# Tuning a minibinder against a PPC domain-containing protein

Target, a Pseudomonadota PPC domain-containing protein or one domain of it: MTPLSSSSQTSSSSSSASADVRLEAGHYGRTVIARLKPNEDIVEALERLCGQYGIGRAVVRSAVGSLIDGHLASGAGAASTVQVVKGPGVEIVGLFGEVSGVPVDGRALGASGLTAILSGTDSQVFAGRVVRGMNLSFITVEVTLQEWIPDAAGLAKDI

Starting minibinder, 70 residues: HKQVDYFLDKLEETGADVDDPDSYSDEAMGLLEAYVEGMLDGLDPAERAAEREKYRAEFLAMAREQKAAR

A model of the two together, with the target as the first chain:
């Protein structure tokens, strides 16, 4: 009894079915600084730059710069809302999360997911998930990225 | 171009003329300067001086084009 719908259920839900925490051990590789030109979406530009440099997964270590406007999501599913942080020049106080490169054989691990702390023009502070395509750089944004290299693929072989 | 739309909105709010930089509010001038400064990022001082007017003209050309489309 293995219908086509069961293959998607089996492959996609196995880790979420147990409620157990799963560890992923690894180490950091290259550290790079990405410089974004004006009017670039921070999620899409970072993904493109990682792909160009062969970085499959990266963690954001810091960001300096501002956005034209900020768009931050909160909540889940039907309760999800987007907070607009009106600019121009919304300051990035913090940027956190992971960026996925696009490897040649399509074996990217971990989807991109960023959260941010933004300061509006009146210095009000907002936080949430960075909405893809809606958070464009103002002047410039510089992001320090560090490659994440999971241990599962390599270390067991040598030990 | 989102930053250009923002610039045009600010010009409209104050009745400013895209062809008269002396008519720009501080906010409108700030949007133009933000674009130029961002495009000049990473250039050495001689290149910044040589390229400044190019990027200013580029932004204003986009502004005229998008204004005509409104």
């Amino acid at each position: 009894m293995t219908p086509l719908s069961s293959s998607s259920q089996t492959s996609s839900s196995s880790s979420s079915a147990s409620a157990d925490v799963r560890l992923e051990a690894g180490h950091y590789g290259r550290t790079v600084i990405a410089r974004l030109k004006p009017n670039e979406d921070i999620v899409e530009a970072l993904e493109r730059l990682c792909g160009q440099y062969g970085i499959g997964r990266a963690v954001v270590r810091s960001a300096v710069g501002s956005l034209i406007d900020g768009h931050l999501a909160s909540g889940a599913g039907a309760a999800s809302t987007v907070q607009v942080v009106k600019g121009p020049g919304v300051e990035i106080v913090g940027l956190f999360g992971e960026v996925s490169g696009v490897p040649v054989d399509g074996r990217a691990l971990g989807a991109s997911g960023l959260t941010a702390i933004l300061s509006g023009t009146d210095s009000q502070v907002f936080a949430g998930r960075v909405v893809r395509g809606m958070n464009l750089s103002f002047i410039t944004v510089e992001v320090t990225l560090q490659e994440w290299i999971p241990d599962a693929a390599g270390l067991a072989k040598d030990i | 171009h989102k930053q250009v739309d923002y610039f045009l909105d600010k010009l409209e709010e104050t009745g400013a003329d895209v062809d008269d930089p002396d008519s720009y509010s501080d906010e409108a001038m700030g949007l133009l300067e933000a674009y130029v400064e961002g495009m000049l990022d990473g250039l050495d001082p001689a290149e910044r001086a040589a390229e400044r007017e190019k990027y200013r003209a580029e932004f204003l050309a986009m502004a005229r084009e998008q204004k005509a489309a409104r």

The site is mostly loops. Target P38, I68, P88, L136, F138 and I139 offer nonpolar surface, while K37, N39, D69 and the strand residues R35 and T140 add polar groups. The binder meets them with its first two helices and adjoining loops.

All structures here are computer models, and all binding effects are predicted from them, not measured. Each trial modifies the parent sequence, meaning the best design so far.

## Both helices around target F138

Trial 1 makes Q3->I and G38->N, and the predicted effect on binding is unfavorable. In the parent sequence, Q3 rests on target F138, and G38 grazes target K37, P38, I139 and T140. The variant has no reliable placement. There may be little room for a side chain at 38, though neither change is tested alone.

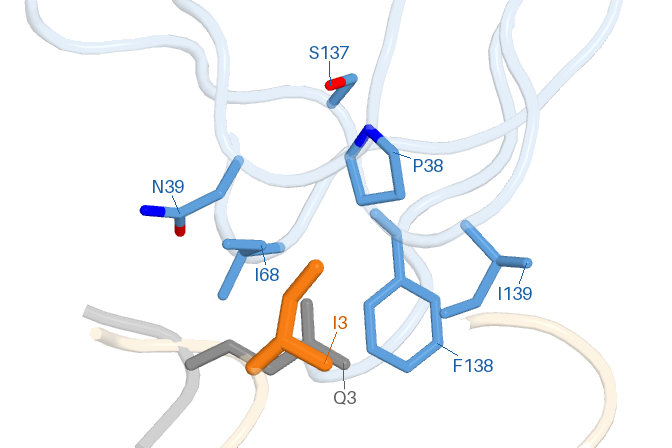
Q3->I, with the old side chain gray, the new one orange, and target residues including I68 and F138 blue. Dashes in these pictures mark polar contacts in a single prediction; the discussion ignores those that don't recur across predictions.

In trial 2, the model says L31->K with G42->M weakens the interface. Binder L31 lies against target P88 and F138, while binder G42 only brushes target R35. The new contacts are uncertain, but a charge on that nonpolar patch is a plausible cost.

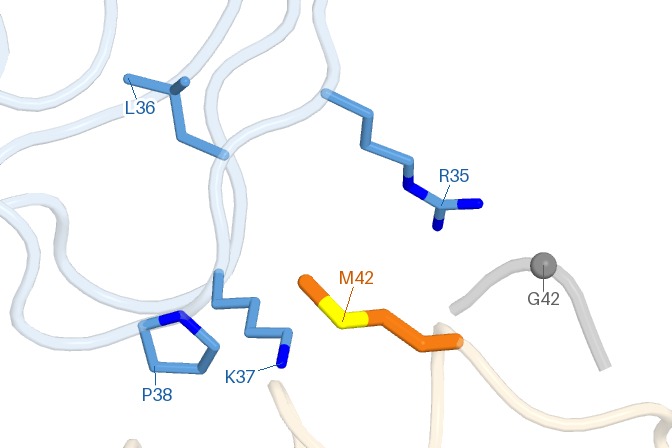
G42->M near target R35, L36 and K37.

Trial 3, Q3->A with G30->S, yields a binder expected to grip about as firmly as the parent sequence. Alanine gives up target F138 and only skims I68, and binder position 30 makes no lasting contact either way. Glutamine's packing therefore seems dispensable. As with any tie, the changes are not kept.

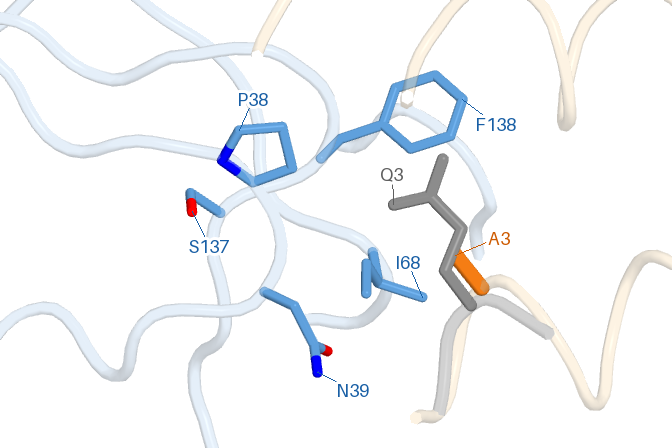
Q3->A near target I68 and F138.

## Helix 2, the following loop and their neighbors

For A34->M with Y35->L, trial 4, the computed effect is unfavorable. Binder A34 normally sits against target F138 and I139, and binder Y35 against target P38. No dependable pose emerges. Aromatic rings pack well on proline, so leucine may be a poor substitute.

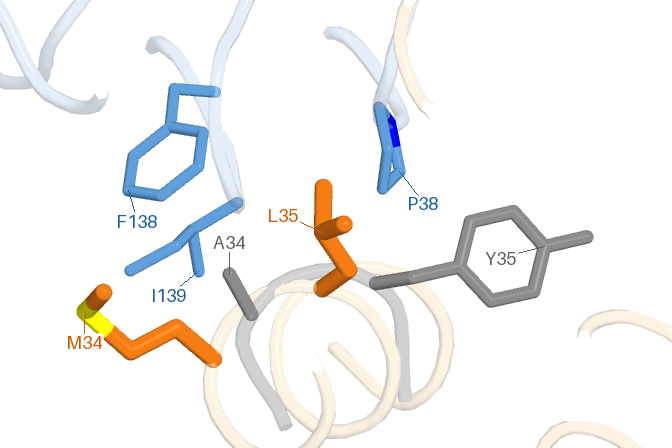
A34->M and Y35->L, overlaid on the parent pose beside target P38, F138 and I139.

Trial 5 pairs Q3->E with D41->Y, and the model reports a weaker interface. Binder D41 contacts target T140 and hydrogen-bonds through the backbone to target K37, but lies near the like-charged target E142. Any relief from removing that charge fails to show, and with no trustworthy pose, either change could be responsible.

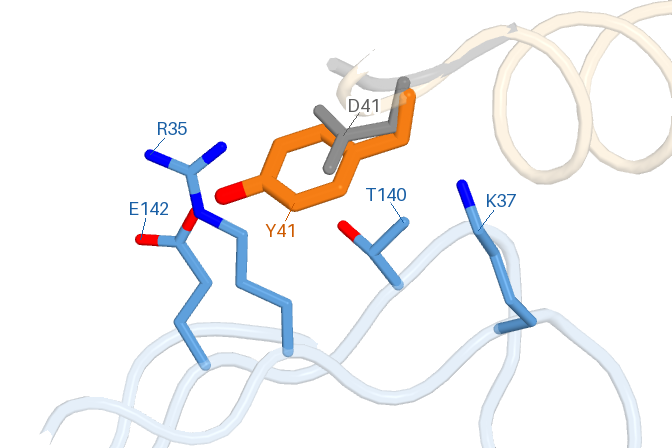
D41->Y, overlaid on the parent pose beside target K37, T140 and E142.

A34->F with E37->V, trial 6, gives a binder predicted to hold about as firmly. Phenylalanine meets the same target F138 and I139 as alanine, and valine, like glutamate, only grazes I139. Binder position 34 apparently accepts bulk without rewarding it.

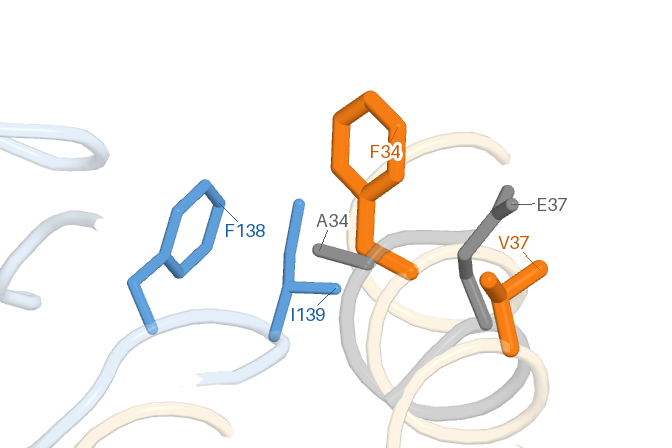
A34->F and E37->V near target F138 and I139.

Trial 7 combines Q3->I, L31->Y and A34->V, with a roughly neutral predicted effect. Binder position 3 shifts from target F138 to I68. Y31 keeps target P88 but loses F138, and V34 retains alanine's partners. The contacts seem to be rearranged without net gain.

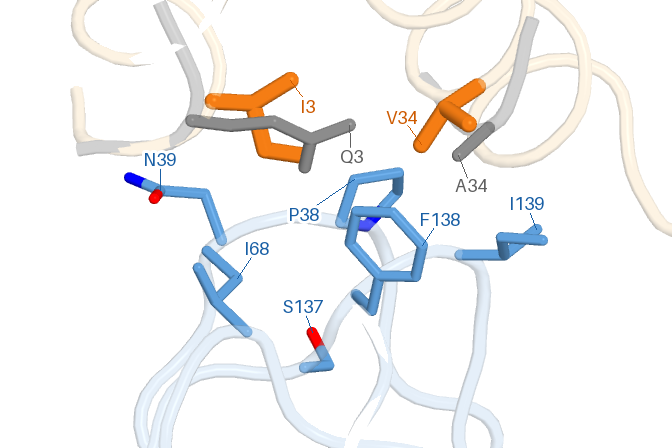
Q3->I and A34->V near target I68, F138 and I139.

In trial 8, the model says L31->K, A34->V and D41->H weaken the interface. The variant cannot be placed with confidence. Valine was just tolerated, so suspicion falls on lysine beside target P88 and F138, or on losing the aspartate beside target K37 and T140.

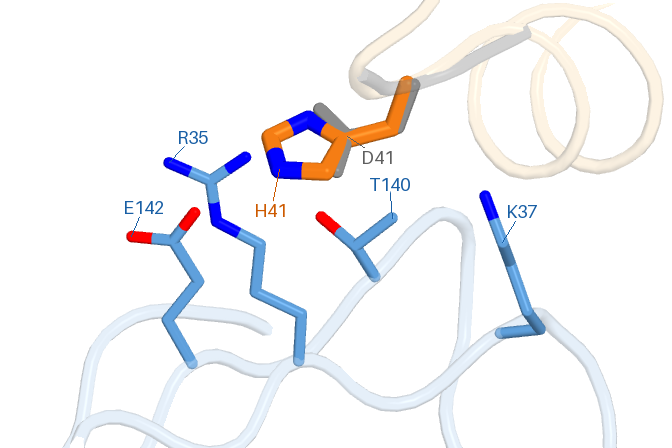
D41->H, overlaid on the parent pose beside target K37, T140 and E142.

## The N-terminus and the contacts around target P38

Trial 9's K2->E, L31->I and M39->I yield a binder expected to grip less firmly. In the parent sequence, K2 lies along target I68 and L136, L31 meets target P88 and F138, and M39 covers target K37 and P38. The new arrangement is unresolved. Shorter or differently branched side chains may reach these surfaces less well.

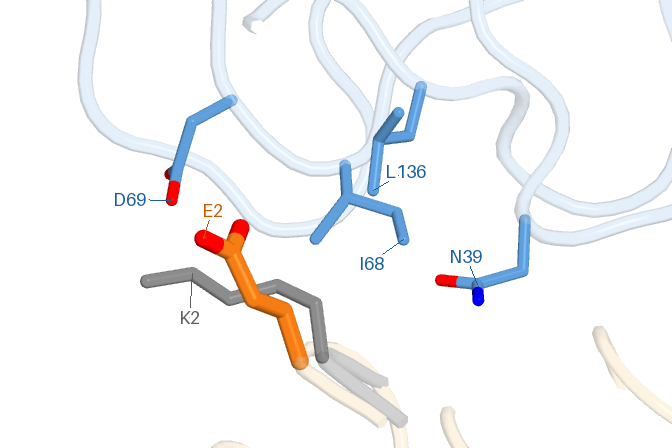
K2->E, overlaid on the parent pose beside target I68, D69 and L136.

Trial 10 makes H1->N, Q3->F and Y6->F, and the computed effect is about nil. Binder N1 adds a hydrogen bond to target N39. F3 spreads across target P38, N39, I68 and F138, with a backbone hydrogen bond to N39. However, F6 keeps only target P88, losing tyrosine's packing against I68 and G87 and its hydrogen bonds to D69 and the G87 backbone. The gains and losses plausibly cancel.

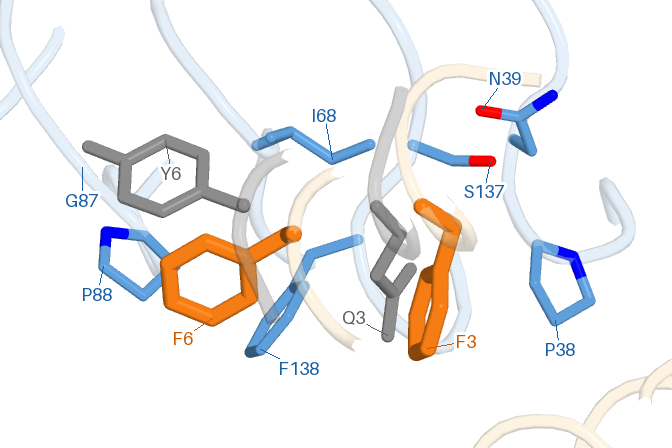
Q3->F and Y6->F near target N39, I68, P88 and F138.

For K2->N, Y35->L and G38->Q, trial 11, the model gives a weaker interface. The changes shorten the side chain on target I68 and L136, remove the ring on target P38, and again enlarge the glycine. Without a credible pose, their costs cannot be separated.

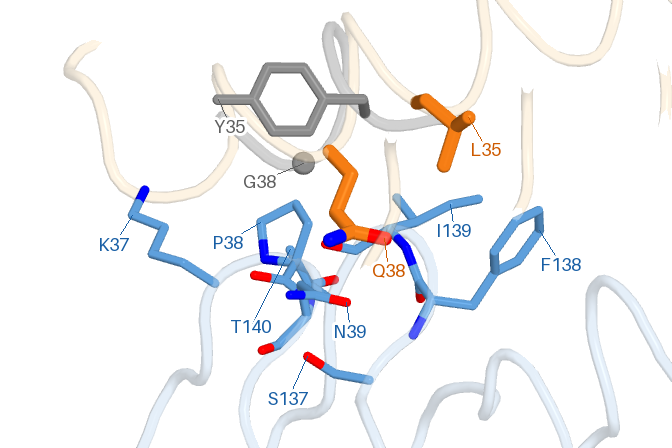
G38->Q and Y35->L, overlaid on the parent pose beside target K37, P38 and I139.

Trial 12's E37->A, D41->M and G42->Y produce a looser predicted grip. Binder E37 and G42 only skim target I139 and R35, whereas D41 ties the loop to target K37 and T140. No clear binding mode emerges. Replacing aspartate and glycine, both common in turns, may distort this loop.

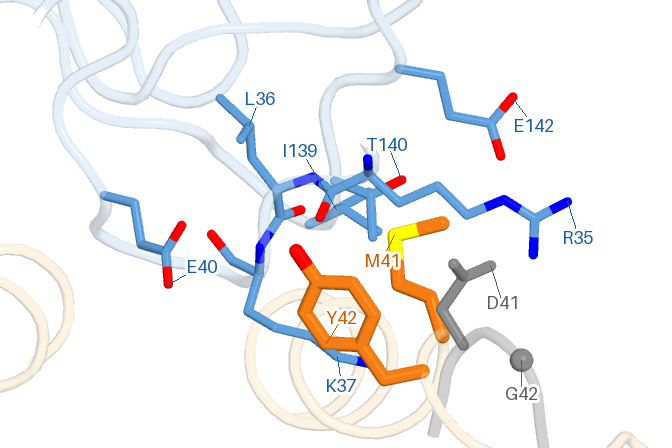
D41->M and G42->Y, overlaid on the parent pose beside target R35, K37 and T140.

## Target N39, D69 and the adjoining surface

Trial 13 makes Q3->M and Y6->K, and the predicted effect is favorable. Where glutamine met only target F138, methionine also covers P38, N39 and I68, with a backbone hydrogen bond to N39. Binder K6 gives up target G87 and P88 but keeps I68 and forms a salt bridge with D69. Unlike trial 10, this pair fills the patch while still giving D69 a partner, which may explain the gain. Both changes enter the parent sequence.

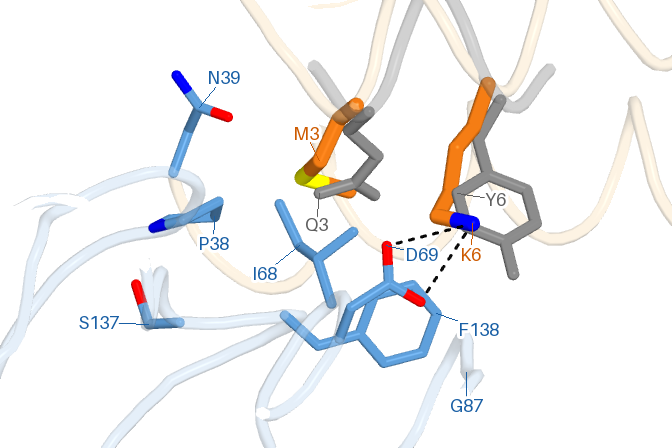
Q3->M and Y6->K near target P38, N39, I68, D69 and F138.

In trial 14, the model says H1->N with Y35->I greatly weakens the interface. Binder H1 touches target N39 and binder Y35 rests on target P38, but the variant finds no convincing placement. Since N1 was tolerated in trial 10, losing the tyrosine is the likelier cause.

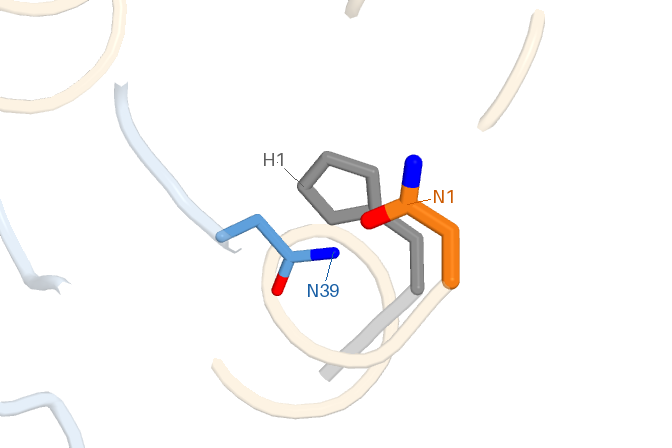
H1->N, overlaid on the parent pose beside target N39.

M3->I with Q66->E, trial 15, yields a binder expected to grip far less firmly. Isoleucine retains target I68 and F138 but loses P38 and N39, including the backbone hydrogen bond. Binder position 66, on helix 3, has no stable target contact either way, which points to isoleucine's shorter, branched shape as the problem.

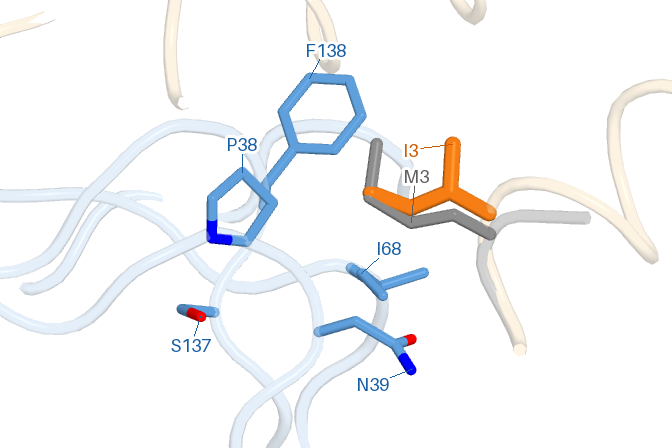
M3->I near target P38, N39, I68 and F138.

## Target P88 and F138

Trial 16 makes L31->Y, A46->E and K67->L, and the computed effect is strongly favorable. In the current parent sequence, L31 reaches only target P88, while tyrosine spans P88 and F138, both good partners for an aromatic ring. Binder positions 46 and 67 make no steady target contact, so contacts cannot explain any contribution from them. Tyrosine is not isolated here, and it also appeared in the tie of trial 7, where it missed F138. All three changes are kept.

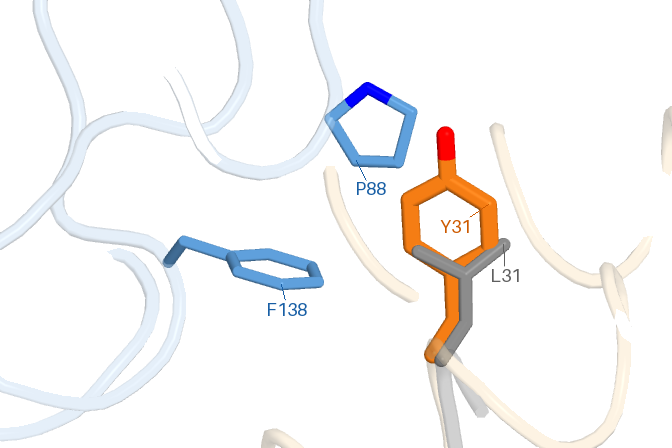
L31->Y near target P88 and F138.

## The whole interface

The best design carries Q3->M, Y6->K, L31->Y, A46->E and K67->L. Its interface is confidently modelled, and it is predicted to bind far better than the start.

Final sequence: HKMVDKFLDKLEETGADVDDPDSYSDEAMGYLEAYVEGMLDGLDPEERAAEREKYRAEFLAMAREQLAAR

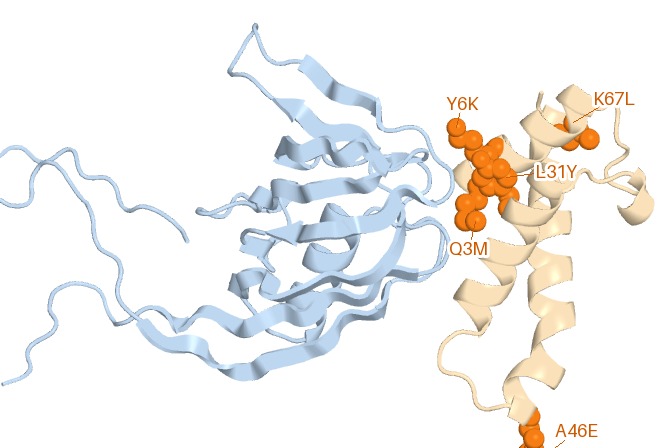
The final complex, with the target pale blue, the binder pale orange and the changed side chains as orange spheres.

The predictions favor a long, flexible nonpolar side chain at binder position 3, covering target P38, N39, I68 and F138, together with lysine at 6 for target D69. With those in place, they favor tyrosine at 31 across target P88 and F138. They also support keeping binder K2 on target I68 and L136, binder Y35 and M39 around target P38, and binder D41 by target T140. Position 34 accepts nonpolar side chains of several sizes.

The changes to avoid, all inferred from combinations, are isoleucine in place of binder M3, lysine at 31, a branched aliphatic residue at 35, larger residues at G38 or G42, and bulky replacements for D41.